# Replacing side chains on a nanobody against CysO-cysteine peptidase

The starting design was a 118-residue nanobody modelled against CysO-cysteine peptidase from Pseudomonadota. All structures and binding effects described here came from computation, not measurement.

Target sequence: MALRITRAALEQIQRQAAREHPLEACGVIAAPCAETLASRVIPMRNQAASEIWFSFDPREQLKVWNELDERDEECRVLYHSHTASEAWPSREDIAHAQDPDVHYLILSTWPEARHRARSFRIVEGRVFEEQLSIQE

Starting nanobody: QVQLVESGGGLVQAGGSLRLSCAASGSGASGLYYGWYRQAPGKQRDFLAVIEVGGSTDYADSVKGRFTISRDNAKNTAYLQMNSLKVEDTAVYYCAAFRPGTSTKKYWGQGTQVTVSS

Predicted structure:
């Protein structure tokens, strides 16, 4: 299975991650419930303000979730960045993953990273990497 | 994994009161934020109130002063006290919940009907 996102969405989250480095960037990419292509990026504040993990601000999270309902959209992708490691889920990421149907898109802004963006499903603590399919 | 069940709906005369309950169960049912919403026939679902784990609340202007959201963390239950009810409050009332932090999941109950008669 692949995650399908637009090039514009990928570039937007990569710009966010670069701008916020060395703090972890985070946010979601929304898609209409009936569509496979995810394109609407919603950058979110990392309330943790941390170089090694992220957490959404609960008030912002409420506003975004209400907006998704109003637009008949779902949170298709949860993304965040790693600033000093590869684009792979950390132990903490795996421990907090409670949404098996969401795509976890991990970016890396670490200069030595071999891969800059990778997508995963995390199901009951098990990590399954997916192809990241970029559309025009 | 989390299931929400609303209760307390029914028929009430204008000016009356009702208390709705939203009981959360299942794996991960603790530590949730709760919200109340309603949907009248032919209309969009409207946000009414939210309560954070620590008890902080916020309300839509349309119900402020008449509705009070509260929670009992020991029972994983949220409540909506509705006073001074008007015919325009007639709707299906939905409880929703989400986990703050890193979860993307929002849970919904099936809804409970509230009908306010004149």

Numbering runs sequentially along each chain, with no antibody scheme applied. The nanobody sat across the target helix running from P58 to D69. Binder Y33 in CDR1 touched target P58, and framework Y37 met target N66. In CDR2, V50 lay against target L62, while E52 and D58 formed salt bridges with target R59. CDR3 laid F98 on target Q61, L62 and W65, and its following residues reached target F54, F56, C75, L78, Q98, D99 and V102.

Each trial placed replacements in the template, meaning the best design so far, and was compared with it.

## Trial 1: K106L

Binder K106, in CDR3, rested on target W65, hydrogen-bonded to N66 and formed a salt bridge with D69. Given K106L, the variant was expected to surpass the template in binding the target, and it became the new template.

The leucine gave up those polar links and nestled against target L62, W65 and N66. Covering this largely hydrophobic helix face was probably worth more than a salt bridge, which competes with water.

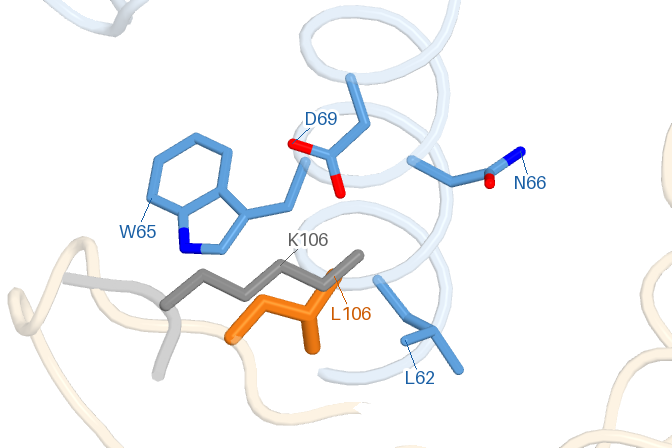
K106L beside target L62, W65, N66 and D69, with the old side chain gray, the new one orange and target residues blue, as in all close-ups. Only one of the repeated predictions is pictured each time, with dashes for its possible hydrogen bonds; only those that persist from model to model count as bonds in the text.

## Trial 2: G35F/F98W

Binder G35, in CDR1, only grazed target L62, while F98 in CDR3 lay against target P58, Q61 and L62. G35F/F98W, applied to this binder, yielded a far looser predicted binder, and the template stayed.

The complex could not be modelled reliably. Both replacements added bulk near target L62, so crowding is plausible, though neither can be blamed individually.

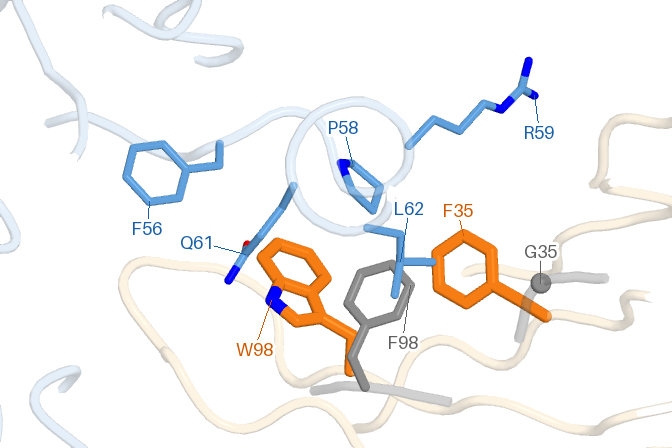
G35F/F98W with target F56, P58, R59, Q61 and L62.

## Trial 3: T102L

In CDR3, T102 touched target F54 and hydrogen-bonded to the backbone of target H96. T102L left predicted binding about unchanged and was not kept.

The leucine reached target F54, L78, D93, H96, A97 and Y104, but could not make the hydrogen bond. The wider packing may only have repaid that loss.

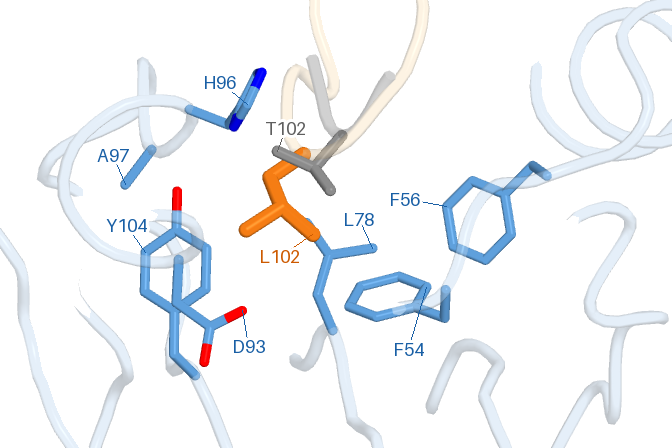
T102L among target F54, F56, L78, D93, H96, A97 and Y104.

## Trial 4: Y33T/E52R

Binder Y33 in CDR1 and E52 in CDR2 both leaned on target P58. With Y33T/E52R, the complex was predicted to form about as readily, so the template stood.

The threonine hardly reached P58, while the arginine kept that contact and added a salt bridge to target D57. Binder T102 lost its bond to target H96. Either these changes offset one another or none mattered much.

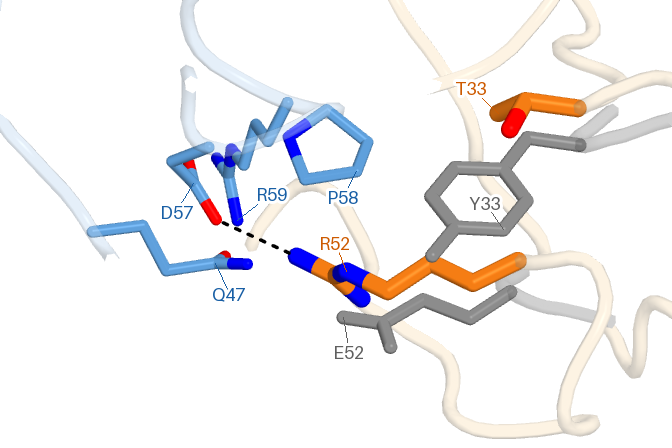
Y33T/E52R near target Q47, D57, P58 and R59.

## Trial 5: D58Y

Binder D58, in CDR2, lay against target R59 and formed a salt bridge with it. As far as predicted binding went, D58Y was detrimental, and it was dropped.

The tyrosine covered target P58 and R59 and hydrogen-bonded to Q47. However, the salt bridge disappeared, as did the backbone bond from binder Y59 to target R59. This arginine apparently preferred an acidic partner to an aromatic one.

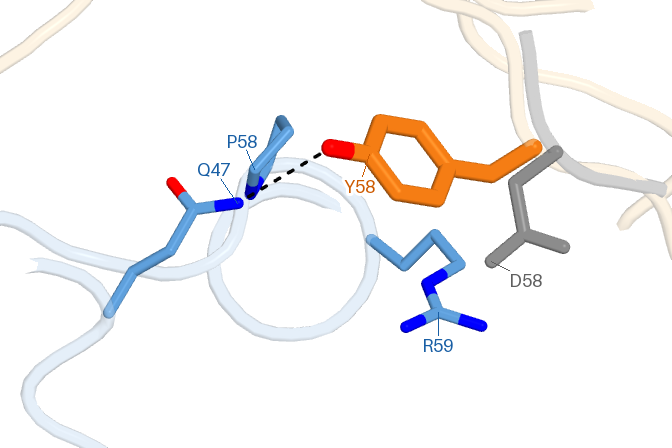
D58Y with target Q47, P58 and R59.

## Trial 6: Y33N/S103T

Binder Y33 sat on target P58, and S103 in CDR3 made backbone hydrogen bonds to target Q61 and W65. The predicted call on Y33N/S103T was essentially no effect on binding, and the pair was set aside.

The asparagine only brushed P58, and the threonine preserved the backbone bonds, which do not require a particular side chain. Binder T102 traded its bond to target H96 for contact with F56.

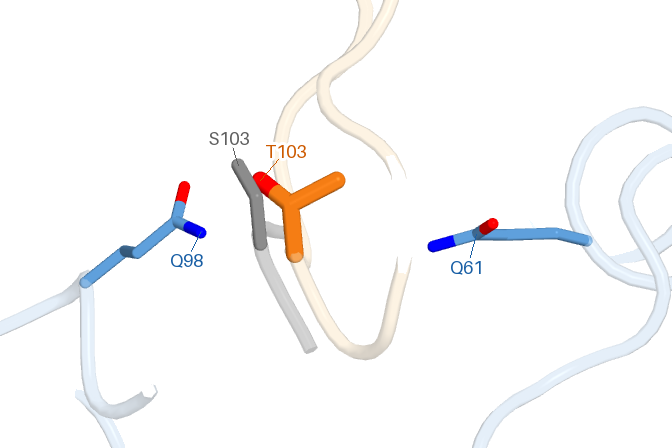
S103T with target Q61 and Q98.

## Trial 7: L106F

Binder L106 lay against target L62, W65 and N66. Given L106F, the variant was expected to roughly equal the template in binding, and leucine stayed.

The phenylalanine still covered L62 and W65 but no longer N66, and backbone bonds shifted elsewhere. Either hydrophobic side chain seemed adequate for this patch, with no reward for the ring.

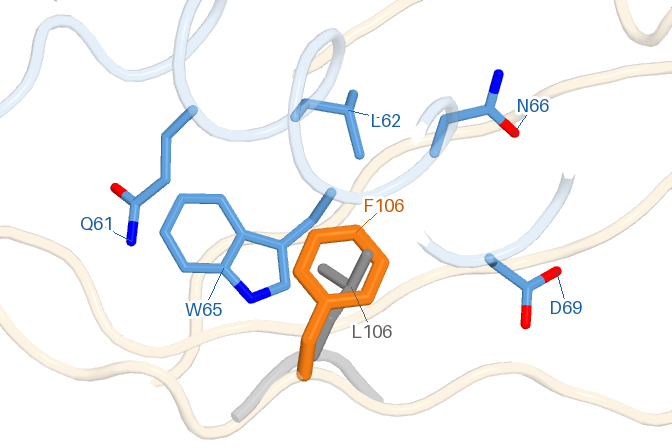
L106F beside target Q61, L62, W65, N66 and D69.

## Trial 8: G35S

Binder G35 had only a glancing contact with target L62. G35S yielded a predicted binder about equivalent to the template and was not carried forward.

The serine settled against L62, while binder E52 left target P58 and binder Y59 lost its bond to target R59. There was apparently room for a small side chain, but no net benefit.

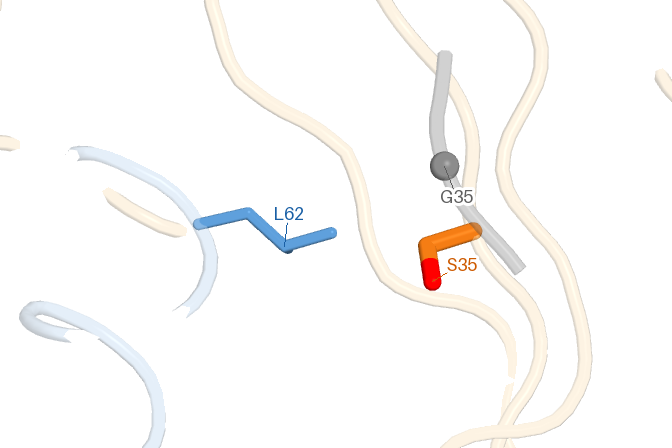
G35S next to target L62.

## Trial 9: G101Y/T102S

In CDR3, G101 made a backbone hydrogen bond to target Q61, and T102 contacted target F54 and the H96 backbone. G101Y/T102S strengthened predicted binding, and both entered the template.

The tyrosine kept the Q61 bond and lay on target S55 and F56, while the serine's backbone bonded to target W65. The loop appeared to reseat: binder S103 gained target D99 and V102, and binder T104 released C75 and D99. The added ring or the new seating could explain the gain, and the replacements were not separated.

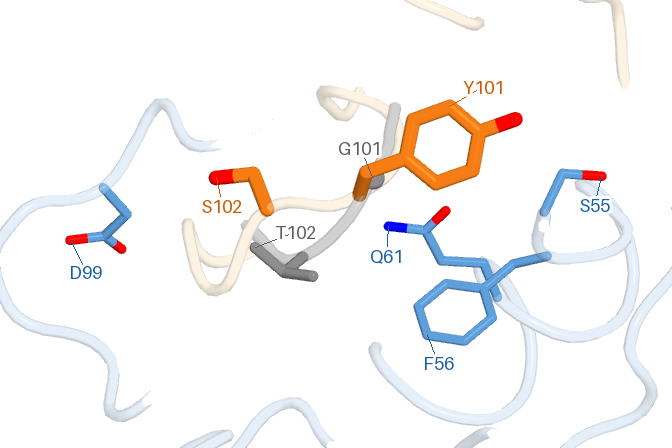
G101Y/T102S with target S55, F56, Q61 and D99, the old binder overlaid on the new pose.

## Trial 10: Y33N/T104N

Binder Y33 rested on target P58, and T104 in CDR3 made a backbone hydrogen bond to target W65. With Y33N/T104N, the complex was predicted to form far more readily, making this the template.

The new residues' own contacts explain little: N33 scarcely touched P58, and N104 kept the same backbone bond. Binder Y101, however, moved off target S55 and onto target L78 and Y104, suggesting an indirect effect on loop shape. Y33N had appeared in a neutral pair in trial 6, but the different partner and template prevent crediting T104N alone.

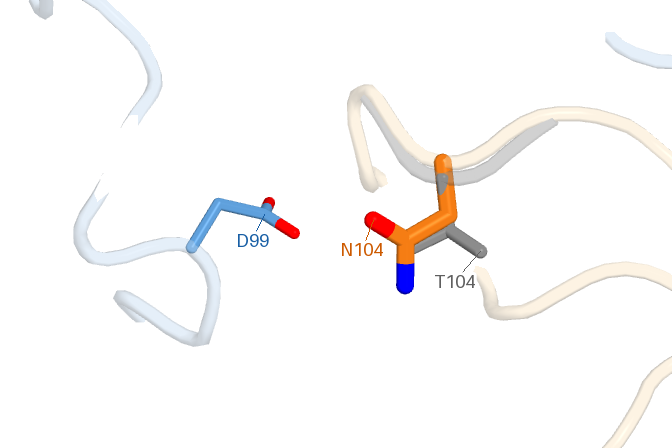
T104N near target D99.

## Trial 11: Y101H

Binder Y101 packed among target F54, F56, L78 and Y104, with a backbone bond to Q61. For predicted binding, Y101H was beneficial, and it joined the template.

The histidine lay along target W53, S55 and F56, hydrogen-bonded to the F56 backbone, and used its own backbone to bond with Q61 and Q98. Binder S102 gained target Q61 and Q98, and S103 gained L78. A smaller ring able to pair with the target's main chain probably let the loop fit more closely.

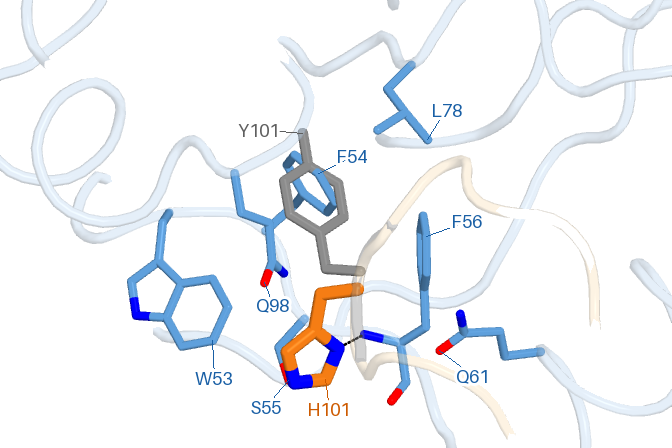
Y101H with target W53, F54, S55, F56, Q61, L78 and Q98.

## Trial 12: F98R/S103K

Binder F98 covered target P58, Q61 and L62. Binder S103 tucked against target C75, L78 and V102, with backbone bonds to W65 and D99. The prediction for F98R/S103K was sharply reduced binding, so the template remained.

No trustworthy model of the complex emerged. Both replacements put long, charged side chains at largely nonpolar sites, where shedding water would be costly, and either could have been responsible.

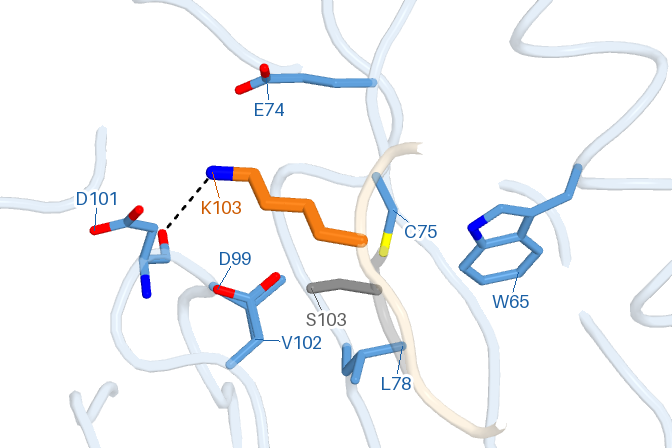
S103K with target W65, E74, C75, L78, D99, D101 and V102.

## Trial 13: G35S/S103D

Binder G35 skimmed target L62, while S103 occupied the niche formed by target C75, L78 and V102, beside D99. Given G35S/S103D, the variant was expected to fall far short of the template in binding and was discarded.

The serine touched L62, as in trial 8. The aspartate kept the backbone bond to target W65, but lost the niche contacts and brought its negative charge close to target D99. Since G35S alone had been neutral on an earlier template, S103D was the likelier cause, probably through repulsion and lost packing.

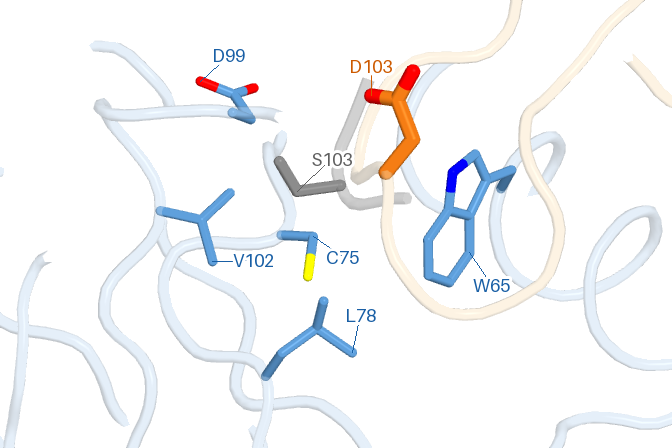
S103D with target W65, C75, L78, D99 and V102.

## Trial 14: D58E/L106W

Binder D58 formed a salt bridge with target R59, close to the like-charged target D57, and L106 spanned target L62, W65 and N66. D58E/L106W yielded a much looser predicted binder and was not adopted.

The glutamate reproduced the aspartate's contacts, whereas the tryptophan retained only W65. Binder P100, H101 and S102 lost bonds to target Q98, F56 and Q61, respectively. An oversized residue at 106 may have displaced CDR3, although D58E was not tested separately.

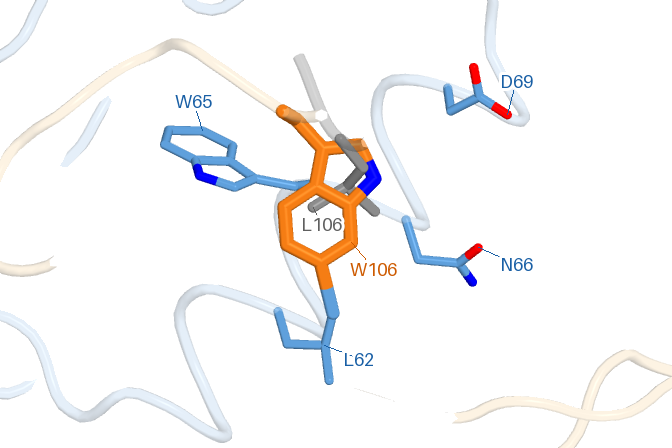
L106W beside target L62, W65, N66 and D69.

## Trial 15: G35R/S102M

Binder G35 sat just within reach of target L62. Binder S102 touched target Q98, hydrogen-bonded to D99 and made a backbone bond to Q61. G35R/S102M greatly weakened predicted binding, leaving the template in place.

The placement of this binder was too uncertain to read contacts from. Arginine may have been too large and polar beside L62, and methionine lacks serine's hydroxyl for D99, but their effects cannot be disentangled.

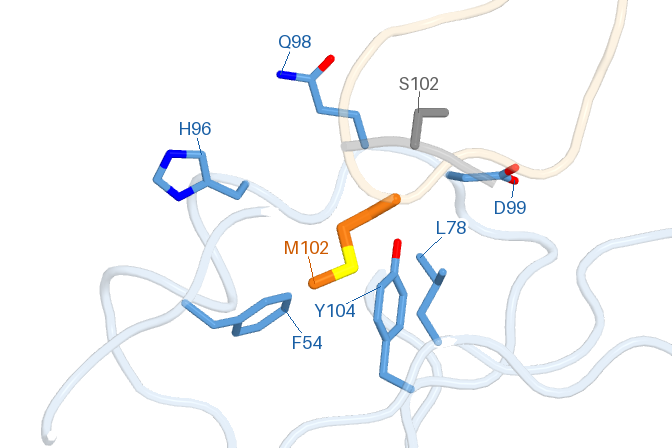
S102M among target F54, L78, H96, Q98, D99 and Y104.

## Trial 16: N33V/S102G

Binder N33 made little contact with target P58, while S102 engaged target Q61, Q98 and D99. With N33V/S102G, the complex was predicted to form far less readily, and neither replacement was kept.

The valine remained marginal at P58. The glycine lost the serine's hydrogen bonds and only brushed target L78, Q98, D99 and V102, while binder R99 lost its backbone bond to target Q61. A less anchored, more flexible loop is a reasonable inference, though N33V may have contributed.

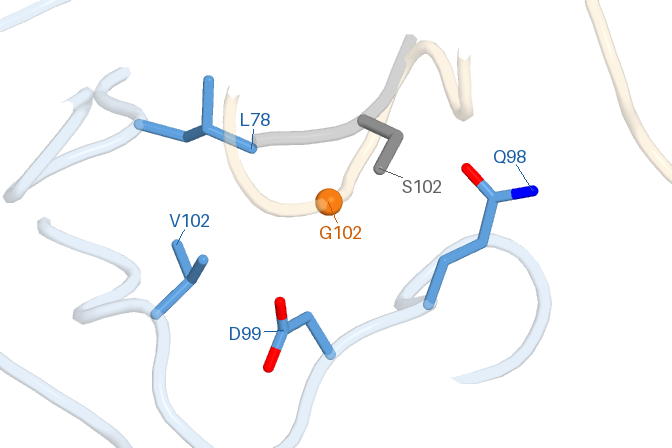
S102G with target L78, Q98, D99 and V102.

## Trial 17: Y59F

Binder Y59, in CDR2, hydrogen-bonded through its backbone to target R59. As far as predicted binding went, Y59F was about neutral, and tyrosine stayed.

The phenylalanine made the same bond, suggesting that the hydroxyl contributed little.

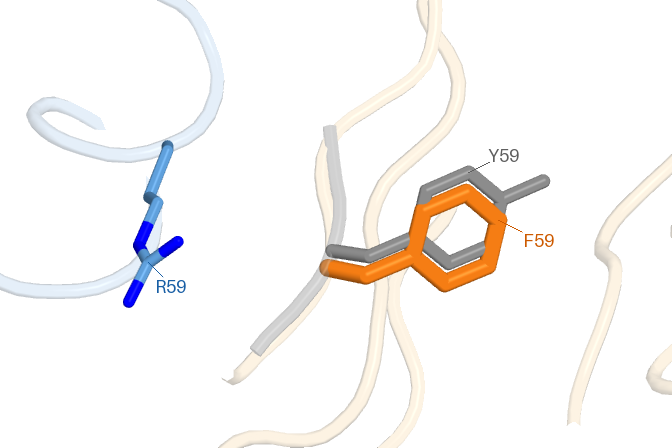
Y59F next to target R59.

## What the predictions favor against this target

The best design came from trial 11 and carried Y33N/G101H/T102S/T104N/K106L relative to the start. Its interface was modelled with confidence, and it was predicted to bind far better than the starting nanobody.

Final sequence: QVQLVESGGGLVQAGGSLRLSCAASGSGASGLNYGWYRQAPGKQRDFLAVIEVGGSTDYADSVKGRFTISRDNAKNTAYLQMNSLKVEDTAVYYCAAFRPHSSNKLYWGQGTQVTVSS

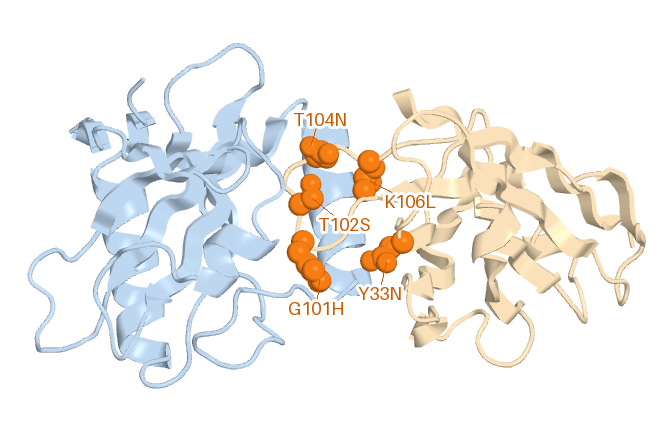
The whole final complex, with the target pale blue, the binder pale orange and side chains differing from the start as orange spheres.

CDR3 carried much of the interface. Along the target helix, the predictions favored hydrophobic side chains of moderate size: leucine or phenylalanine at binder 106 over L62 and W65, and the original F98 over P58, Q61 and L62. Framework Y37, F47 and W108 added to that cover. Target R59 was best served by binder D58, a salt-bridging partner.

In the middle of CDR3, the favored residues were compact and polar: histidine at 101 against target W53, S55 and F56, serine at 102 bonding to D99, and serine at 103 beside C75, L78 and V102. Asparagines at binder 33 and 104 came with the largest predicted gain, although their contacts did not explain it.

The predictions argued against tyrosine at binder 58 and an acid at 103 near target D99. More tentatively, because these came in pairs, they disfavored large residues at 35, tryptophan at 98 or 106, positive charge at 98 or 103, and giving up the serine at 102 once the loop had reseated.